Designing a minibinder against a Pseudomonadota lysozyme

Target, a lysozyme from Pseudomonadota: MARILSQSDFNDVNVKAFLKLLRYCEHGKEDDGVYYVVYGGDRFTDTKEHPHIVVYDKSDKAKKHPHTPAGAYQITYSTWVGAKKLGVVSDFTPLQQDKLAVWIIASQDALDDVKAGHLEVAYGKLKGQWSSLPGASQSHVSAADAKARFDRYVAEYSKK

Starting minibinder: MSEEDEDLEFEFLKMMLKEVKNGKDKEEVLKKYLEKFKEKYKDDEGFLEEMENALKILFKAMVN

Folding the sequences together gives this model.
């Protein structure tokens, strides 16, 4: 049976703040336009489904390593299709992207760590999924900057 | 990624879940099926890395 998220999981202030931090780590910005980008920077508009746009890095001249990440959390097509087949998500709207990200966090046993604000523990569990997190292989955000941002986002979401 | 690859990946997930339901250790089941998947696509890697990652996420979500 697929893991069932409660509304309290999704509404948790620390969860919301962590998702915003994750979007910043992935994109280097805080605006909602990140929900509509594909790997490599092109955009999509139809959110009925994951866009399934295949991109190859310029260095991959033999085209051996296709990339399909899309949206705010750079989720691959394979992951989205599987989650849809399991009934976890029904489209690729921003709300469903957030739901899928939380579901992935829970699948890696990091949801309680995020809810507790234990960022370093969460990063350790999640860096295999999101290589942009502090301490991960493609990180561009220091642990100190990430902490400062997280605390600011928590304050913002606490005011509603 | 082709529809056939999507279908195979989901069939592996179903087989893995059945093995866990039948009492097999979930970590051993995951290791077993990732190895099978890698061997099947050994000479035609395409989306292999993304498919393996998806299988891991989906399986862990269903058994944790």

All structures and binding effects described here were predicted by computation, and none was measured.

1. The first candidate combined D7→A and F10→A in binder helix 1 with A54→E in helix 3, and predicted affinity fell sharply from that of its parent, the starting design. There, D7 had formed a salt bridge with target K85, F10 had rested against target K85 and L86, and A54 against target S78 and T79. The candidate could not be placed reliably on the target, leaving each substitution's share of the loss unclear.

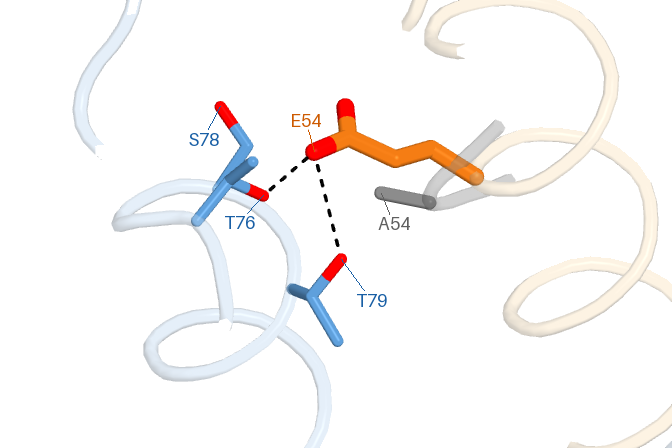
Binder A54→E near target T76, S78 and T79, with the old side chain gray, the new one orange and target residues blue. Here and below, any dashes link polar atoms that lie close in one sampled model; the text goes by what most predictions agree on, which may be fewer bonds.

2. E50→M and I57→E, both in helix 3, were together computed to be strongly unfavorable. In the parent, E50 hydrogen-bonded to target T68 and lay against T76, while I57 met target I104. No dependable complex emerged. Methionine may have forfeited the hydrogen bond, and glutamate may have put a charge on a hydrophobic patch, but the two effects were not separated.

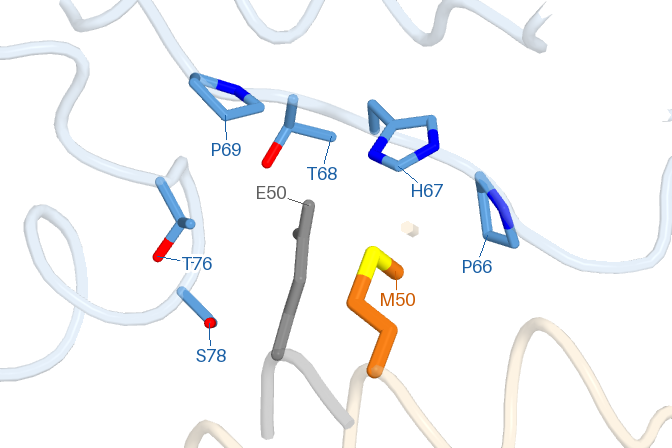
Binder E50→M with target T68, T76 and S78.

3. A54→E alone was expected to reduce affinity greatly. Alanine had fitted against target S78 and T79, and with glutamate the binding mode became uncertain, suggesting little room for a long, charged side chain. This substitution could by itself have sunk the first candidate, although that did not show the other two to be harmless.

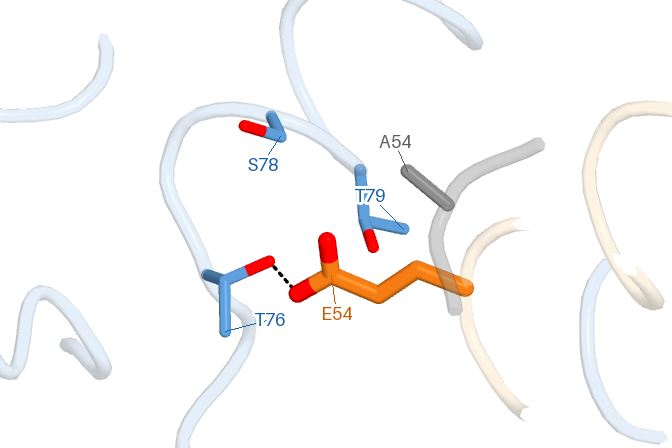
Binder A54→E beside target T76, S78 and T79.

4. With E50→D and I57→P, the candidate badly underperformed the parent in silico. It had no well-defined position on the target. Aspartate keeps the charge but might have fallen short of target T68. Proline lacks the backbone NH that a helix relies on, so it may have distorted helix 3 as well as giving up the contact with target I104.

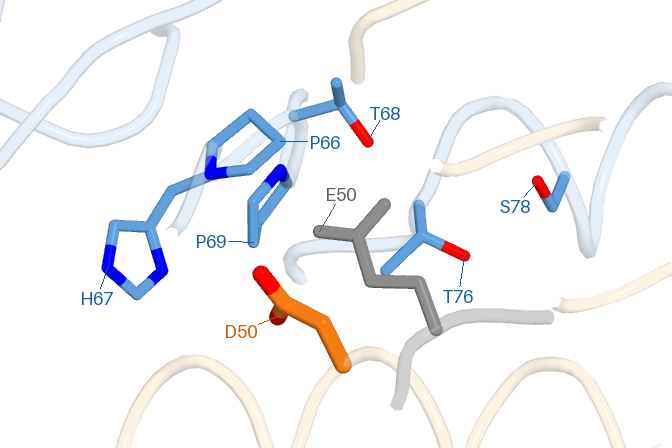
Binder E50→D near target T68, T76 and S78.

5. E50→I, M51→Y and A54→V, all in helix 3, made binding far less likely, by the model. No reliable bound structure was obtained. Isoleucine could not supply the side-chain hydrogen bond to target T68, and tyrosine and valine plausibly crowded target S78, which M51 had only grazed and A54 had sat against.

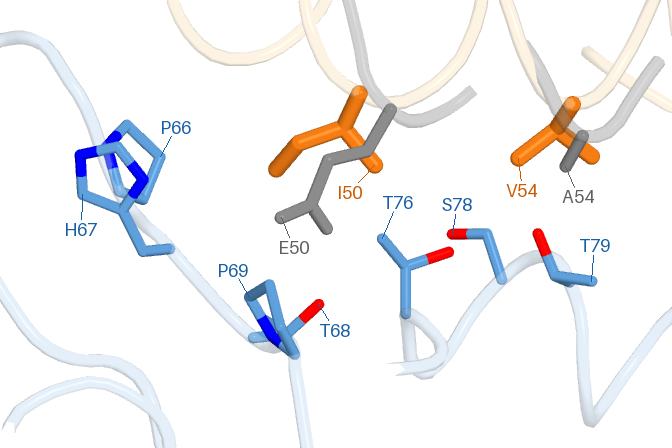
Binder E50→I and A54→V with target T68, T76, S78 and T79.

6. E6→K in helix 1 and K60→R in helix 3 left predicted affinity about level. K6 kept the contact with target V81 but lost the hydrogen bond to Y77, whereas R60 made one to target Q108, which lysine had merely brushed. Binder A61 also gained a backbone hydrogen bond with target R3. Gains and losses may have cancelled, and the parent was retained.

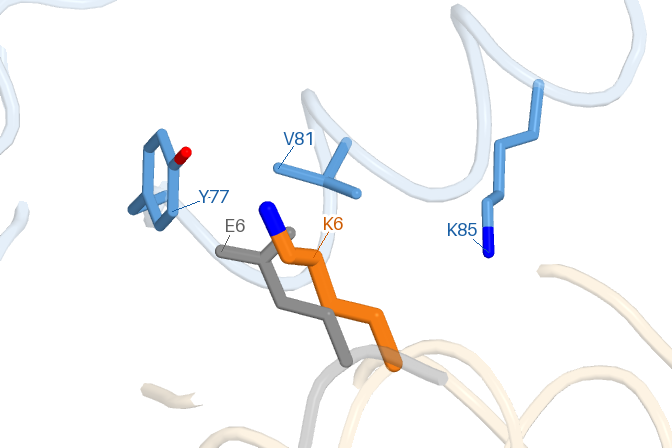
Binder E6→K near target Y77, V81 and K85.

7. F10→M in helix 1 was expected to enhance affinity, and this candidate became the parent. Methionine lay against target K85 and L86, as phenylalanine had. Elsewhere, binder E6 gained a salt bridge to target K85, and binder M62 a backbone hydrogen bond with target A2. A slimmer, more flexible hydrophobic side chain perhaps let the helix settle better against the same surface.

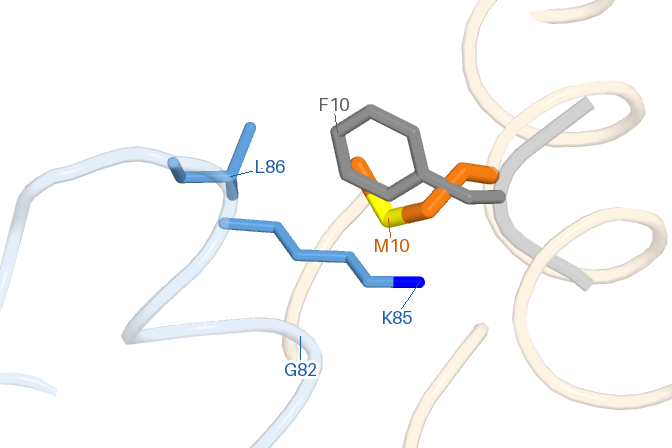
Binder F10→M beside target G82, K85 and L86.

8. After M10→I, F47→D and N53→K, predicted affinity fell steeply. The branched I10 still met target K85 but no longer L86. In the loop before helix 3, F47 had covered target V54, P66 and T68, while D47 scarcely reached P66. K53 stayed on target Q129, now hydrogen-bonding to its backbone. Lost hydrophobic contact was a possible cause, but no single substitution could be blamed.

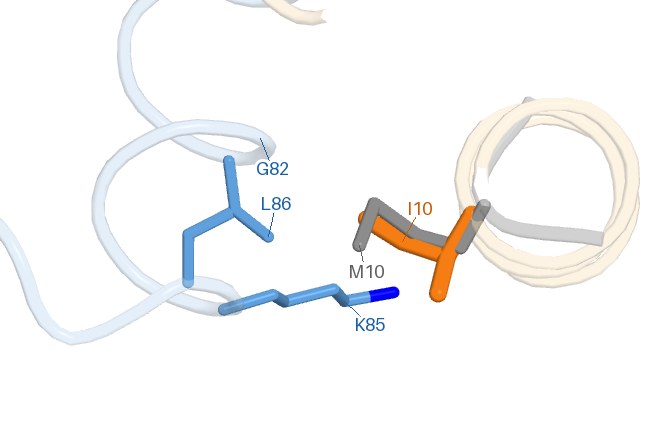
Binder M10→I with target G82, K85 and L86.

9. E45→P, in the loop before helix 3, was computed to be highly unfavorable. E45 had made no lasting contact, and proline only skimmed target K64. Nearby binder F47, however, lost its contacts with target V54, P66 and T68. Proline restricts the backbone and probably reshaped the loop, an example of how a residue can matter without holding the target itself.

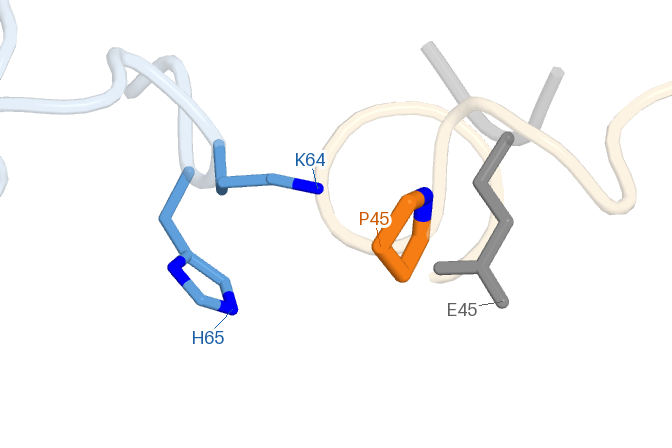
Binder E45→P near target K64 and H65.

10. The candidate with E9→M in helix 1 roughly matched the parent in silico and was not kept. Glutamate had lightly touched target S78, and methionine made similarly faint contact with S78, V81 and G82. Binder D7 lost its salt bridge to target K85, and binder F47 drew away from target V54 and P66, apparently at little net cost.

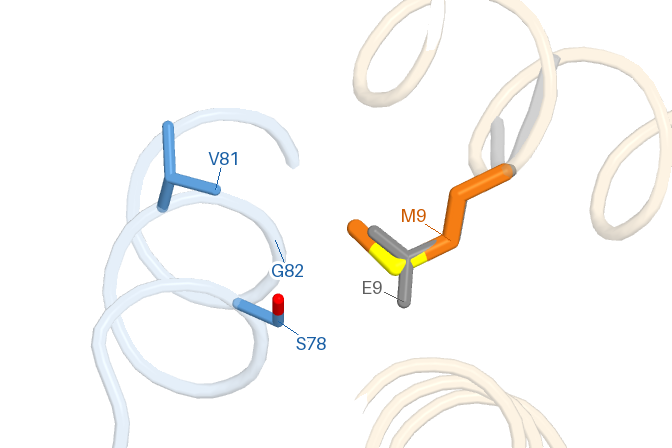
Binder E9→M beside target S78, V81 and G82.

11. K21→A, F37→L and E52→M, in helices 1, 2 and 3 respectively, raised predicted affinity, and all three passed into the parent. None of these positions made a persistent contact with the target before or after, so the contacts did not explain the gain. An effect on the binder's own fold was possible.

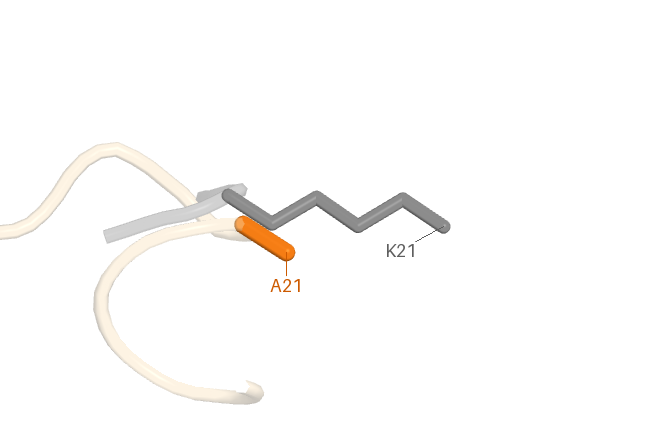
Binder K21→A, with no target residue close enough to be drawn.

12. K60→R alone was computed to be about neutral, and the parent stood. Both long, positive side chains made only glancing contact with target S107 and Q108. The hydrogen bond that arginine had made in candidate 6 did not recur, and binder M62 lost its backbone bond with target A2.

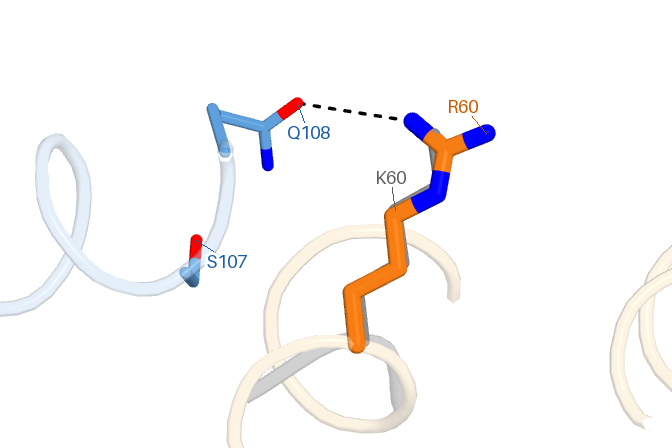
Binder K60→R near target S107 and Q108.

13. Pairing E45→P with K60→R made the candidate much less likely to bind, by the model. Position 45 still just brushed target H65, and position 60 target S107 and Q108. Yet binder F47 left target V54 and P66, and binder E50 lost its hydrogen bond to the backbone of target T68. Since K60→R alone had been neutral, proline was the likely cause, again by disturbing the loop.

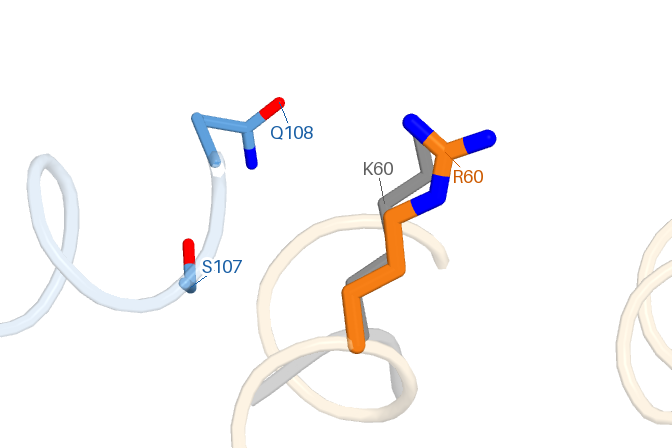
Binder K60→R with target S107 and Q108.

14. With E9→M and K56→N, the candidate outperformed the parent in silico and replaced it. M9 settled against target S78, where glutamate had made only light contact. In helix 3, N56 hydrogen-bonded to target Q108, whereas lysine had had no steady partner, and neighboring I57 gained contacts with target W103 and Q129. The neutral result for E9→M in candidate 10 hinted that the short amide contributed, but that test had used a different parent, so the credit stayed with the pair.

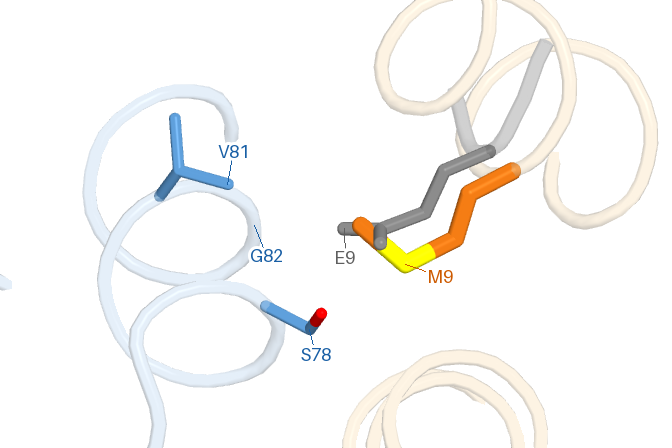
Binder E9→M near target S78, V81 and G82.

15. M10→K, M51→D and A54→H were together expected to reduce affinity severely. K10 gave up the contacts with target K85 and L86, perhaps repelled by K85, and D51 lost a faint contact with target S78. H54 hydrogen-bonded to the backbone of target S78 but no longer met T79. Binder M1 and E6 also lost their hydrogen bonds to target H52 and Y77, suggesting that the added charge or bulk had displaced the start of the binder.

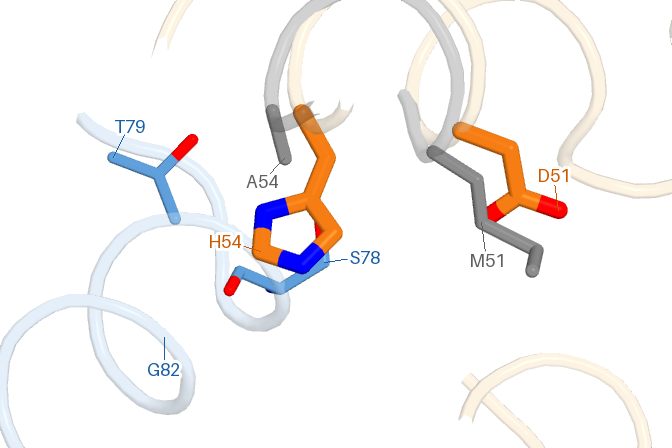
Binder A54→H and M51→D with target S78, T79 and G82.

16. F47→D and N64→Q brought no clear change in predicted affinity and were not carried forward. D47 traded the ring's contacts with target V54, P66 and T68 for a slight touch on P66. At the binder's C-terminus, Q64 hydrogen-bonded to the backbone of target A106 and S107, where asparagine had reached only S107. The longer amide may have offset a loss at position 47, though neither substitution was tested alone.

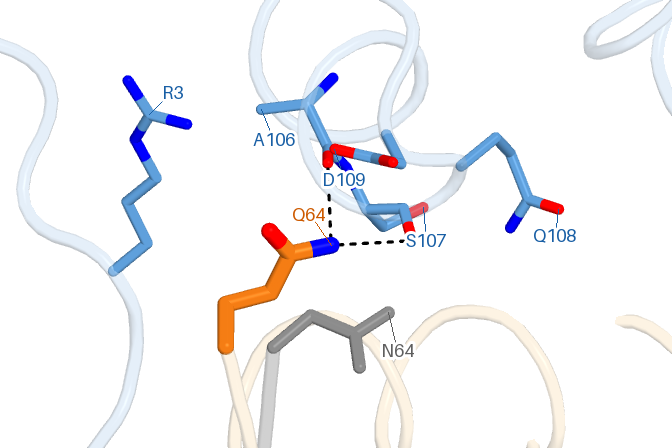
Binder N64→Q beside target A106, S107 and Q108.

17. The combination of M10→W and N56→M underperformed in silico by a wide margin. Its placement on the target was uncertain. Tryptophan may have been too large for the site at target K85 and L86, and methionine lacked the amide that had bonded to target Q108. Either or both could have been responsible.

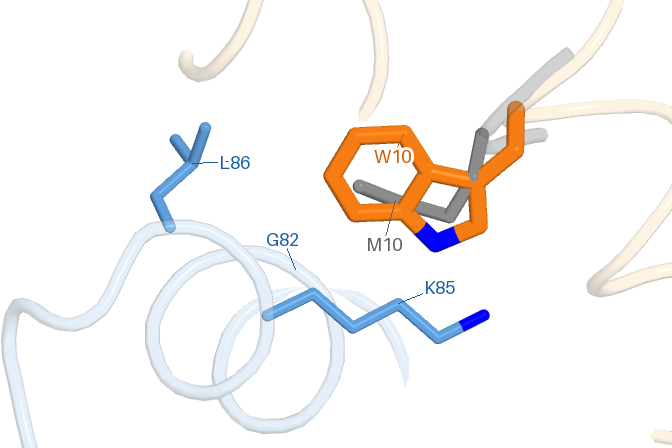
Binder M10→W near target G82, K85 and L86.

18. F47→L lowered predicted affinity, so the parent remained. Leucine only grazed target P66, whereas phenylalanine had spanned V54, P66 and T68. Binder E50 also lost its hydrogen bond to the backbone of target T68. That bond had survived F47→D in candidate 16, so the cost here may have involved E50 as well as the missing ring.

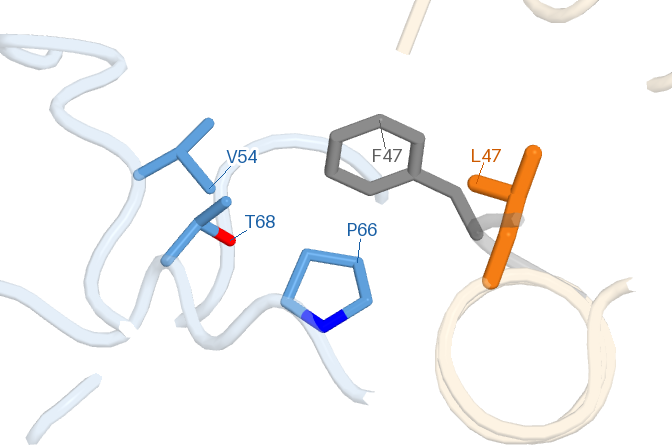
Binder F47→L with target V54, P66 and T68.

19. M62→Q, near the end of helix 3, was expected to leave affinity essentially unchanged and was not adopted. Methionine had leaned on target M1 and A2, while Q62 made a backbone-to-backbone hydrogen bond with A2. A hydrophobic side chain therefore seemed dispensable here.

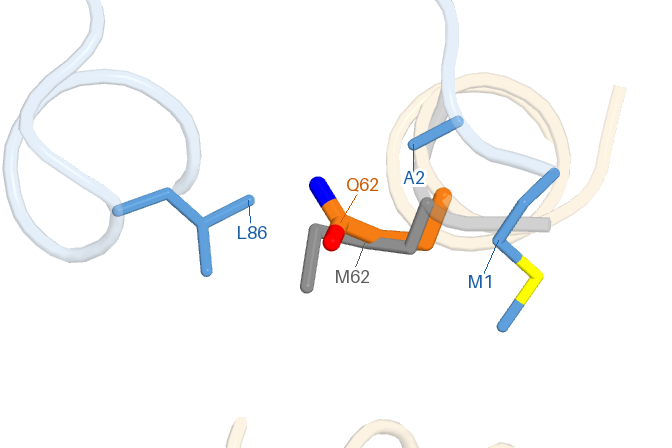
Binder M62→Q beside target M1, A2 and L86.

The best design overall was candidate 14, which far outperformed the starting design in silico. It carried E9→M, F10→M, K21→A, F37→L, E52→M and K56→N.

Final sequence: MSEEDEDLMMEFLKMMLKEVANGKDKEEVLKKYLEKLKEKYKDDEGFLEEMMNALNILFKAMVN

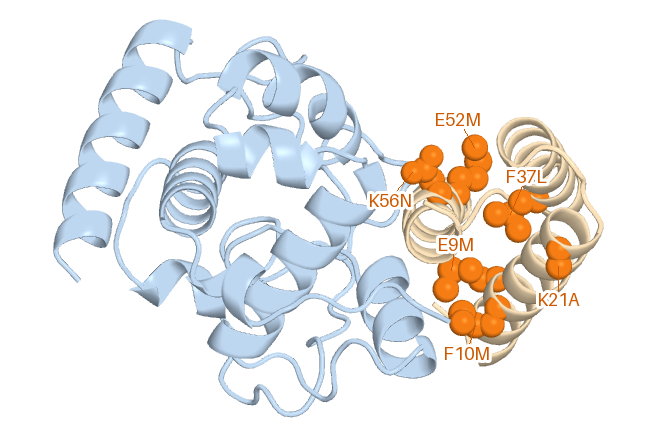
The final complex, with the target pale blue, the binder pale orange and the side chains that differ from the start as orange spheres.

The predictions favored a hydrophobic center, with binder M10, L13 and L58 around target L86, and binder I57, L58 and A61 against target W103. Position 10 did best with flexible methionine, and position 54 with small alanine against target S78 and T79. Binder M9 also rested on target S78. Phenylalanine was preferred to leucine at position 47, over target V54, P66 and T68, although aspartate was tolerated there alongside N64→Q.

Around this center, the favored design used polar side chains: glutamate at binder position 6 for target Y77 and K85, glutamate at 50 for target T68 and S78, and asparagines at 53, 56 and 64 for target Q129, Q108 and the S107 backbone, respectively. Binder positions 60 and 62 accepted arginine and glutamine, respectively, without clear gain.

The predictions argued most directly against glutamate at binder position 54 and proline at 45. Combinations that replaced binder E50 or I57, enlarged A54, or put isoleucine, lysine or tryptophan at position 10 were also strongly disfavored, though the individual effects in those combinations remained unresolved.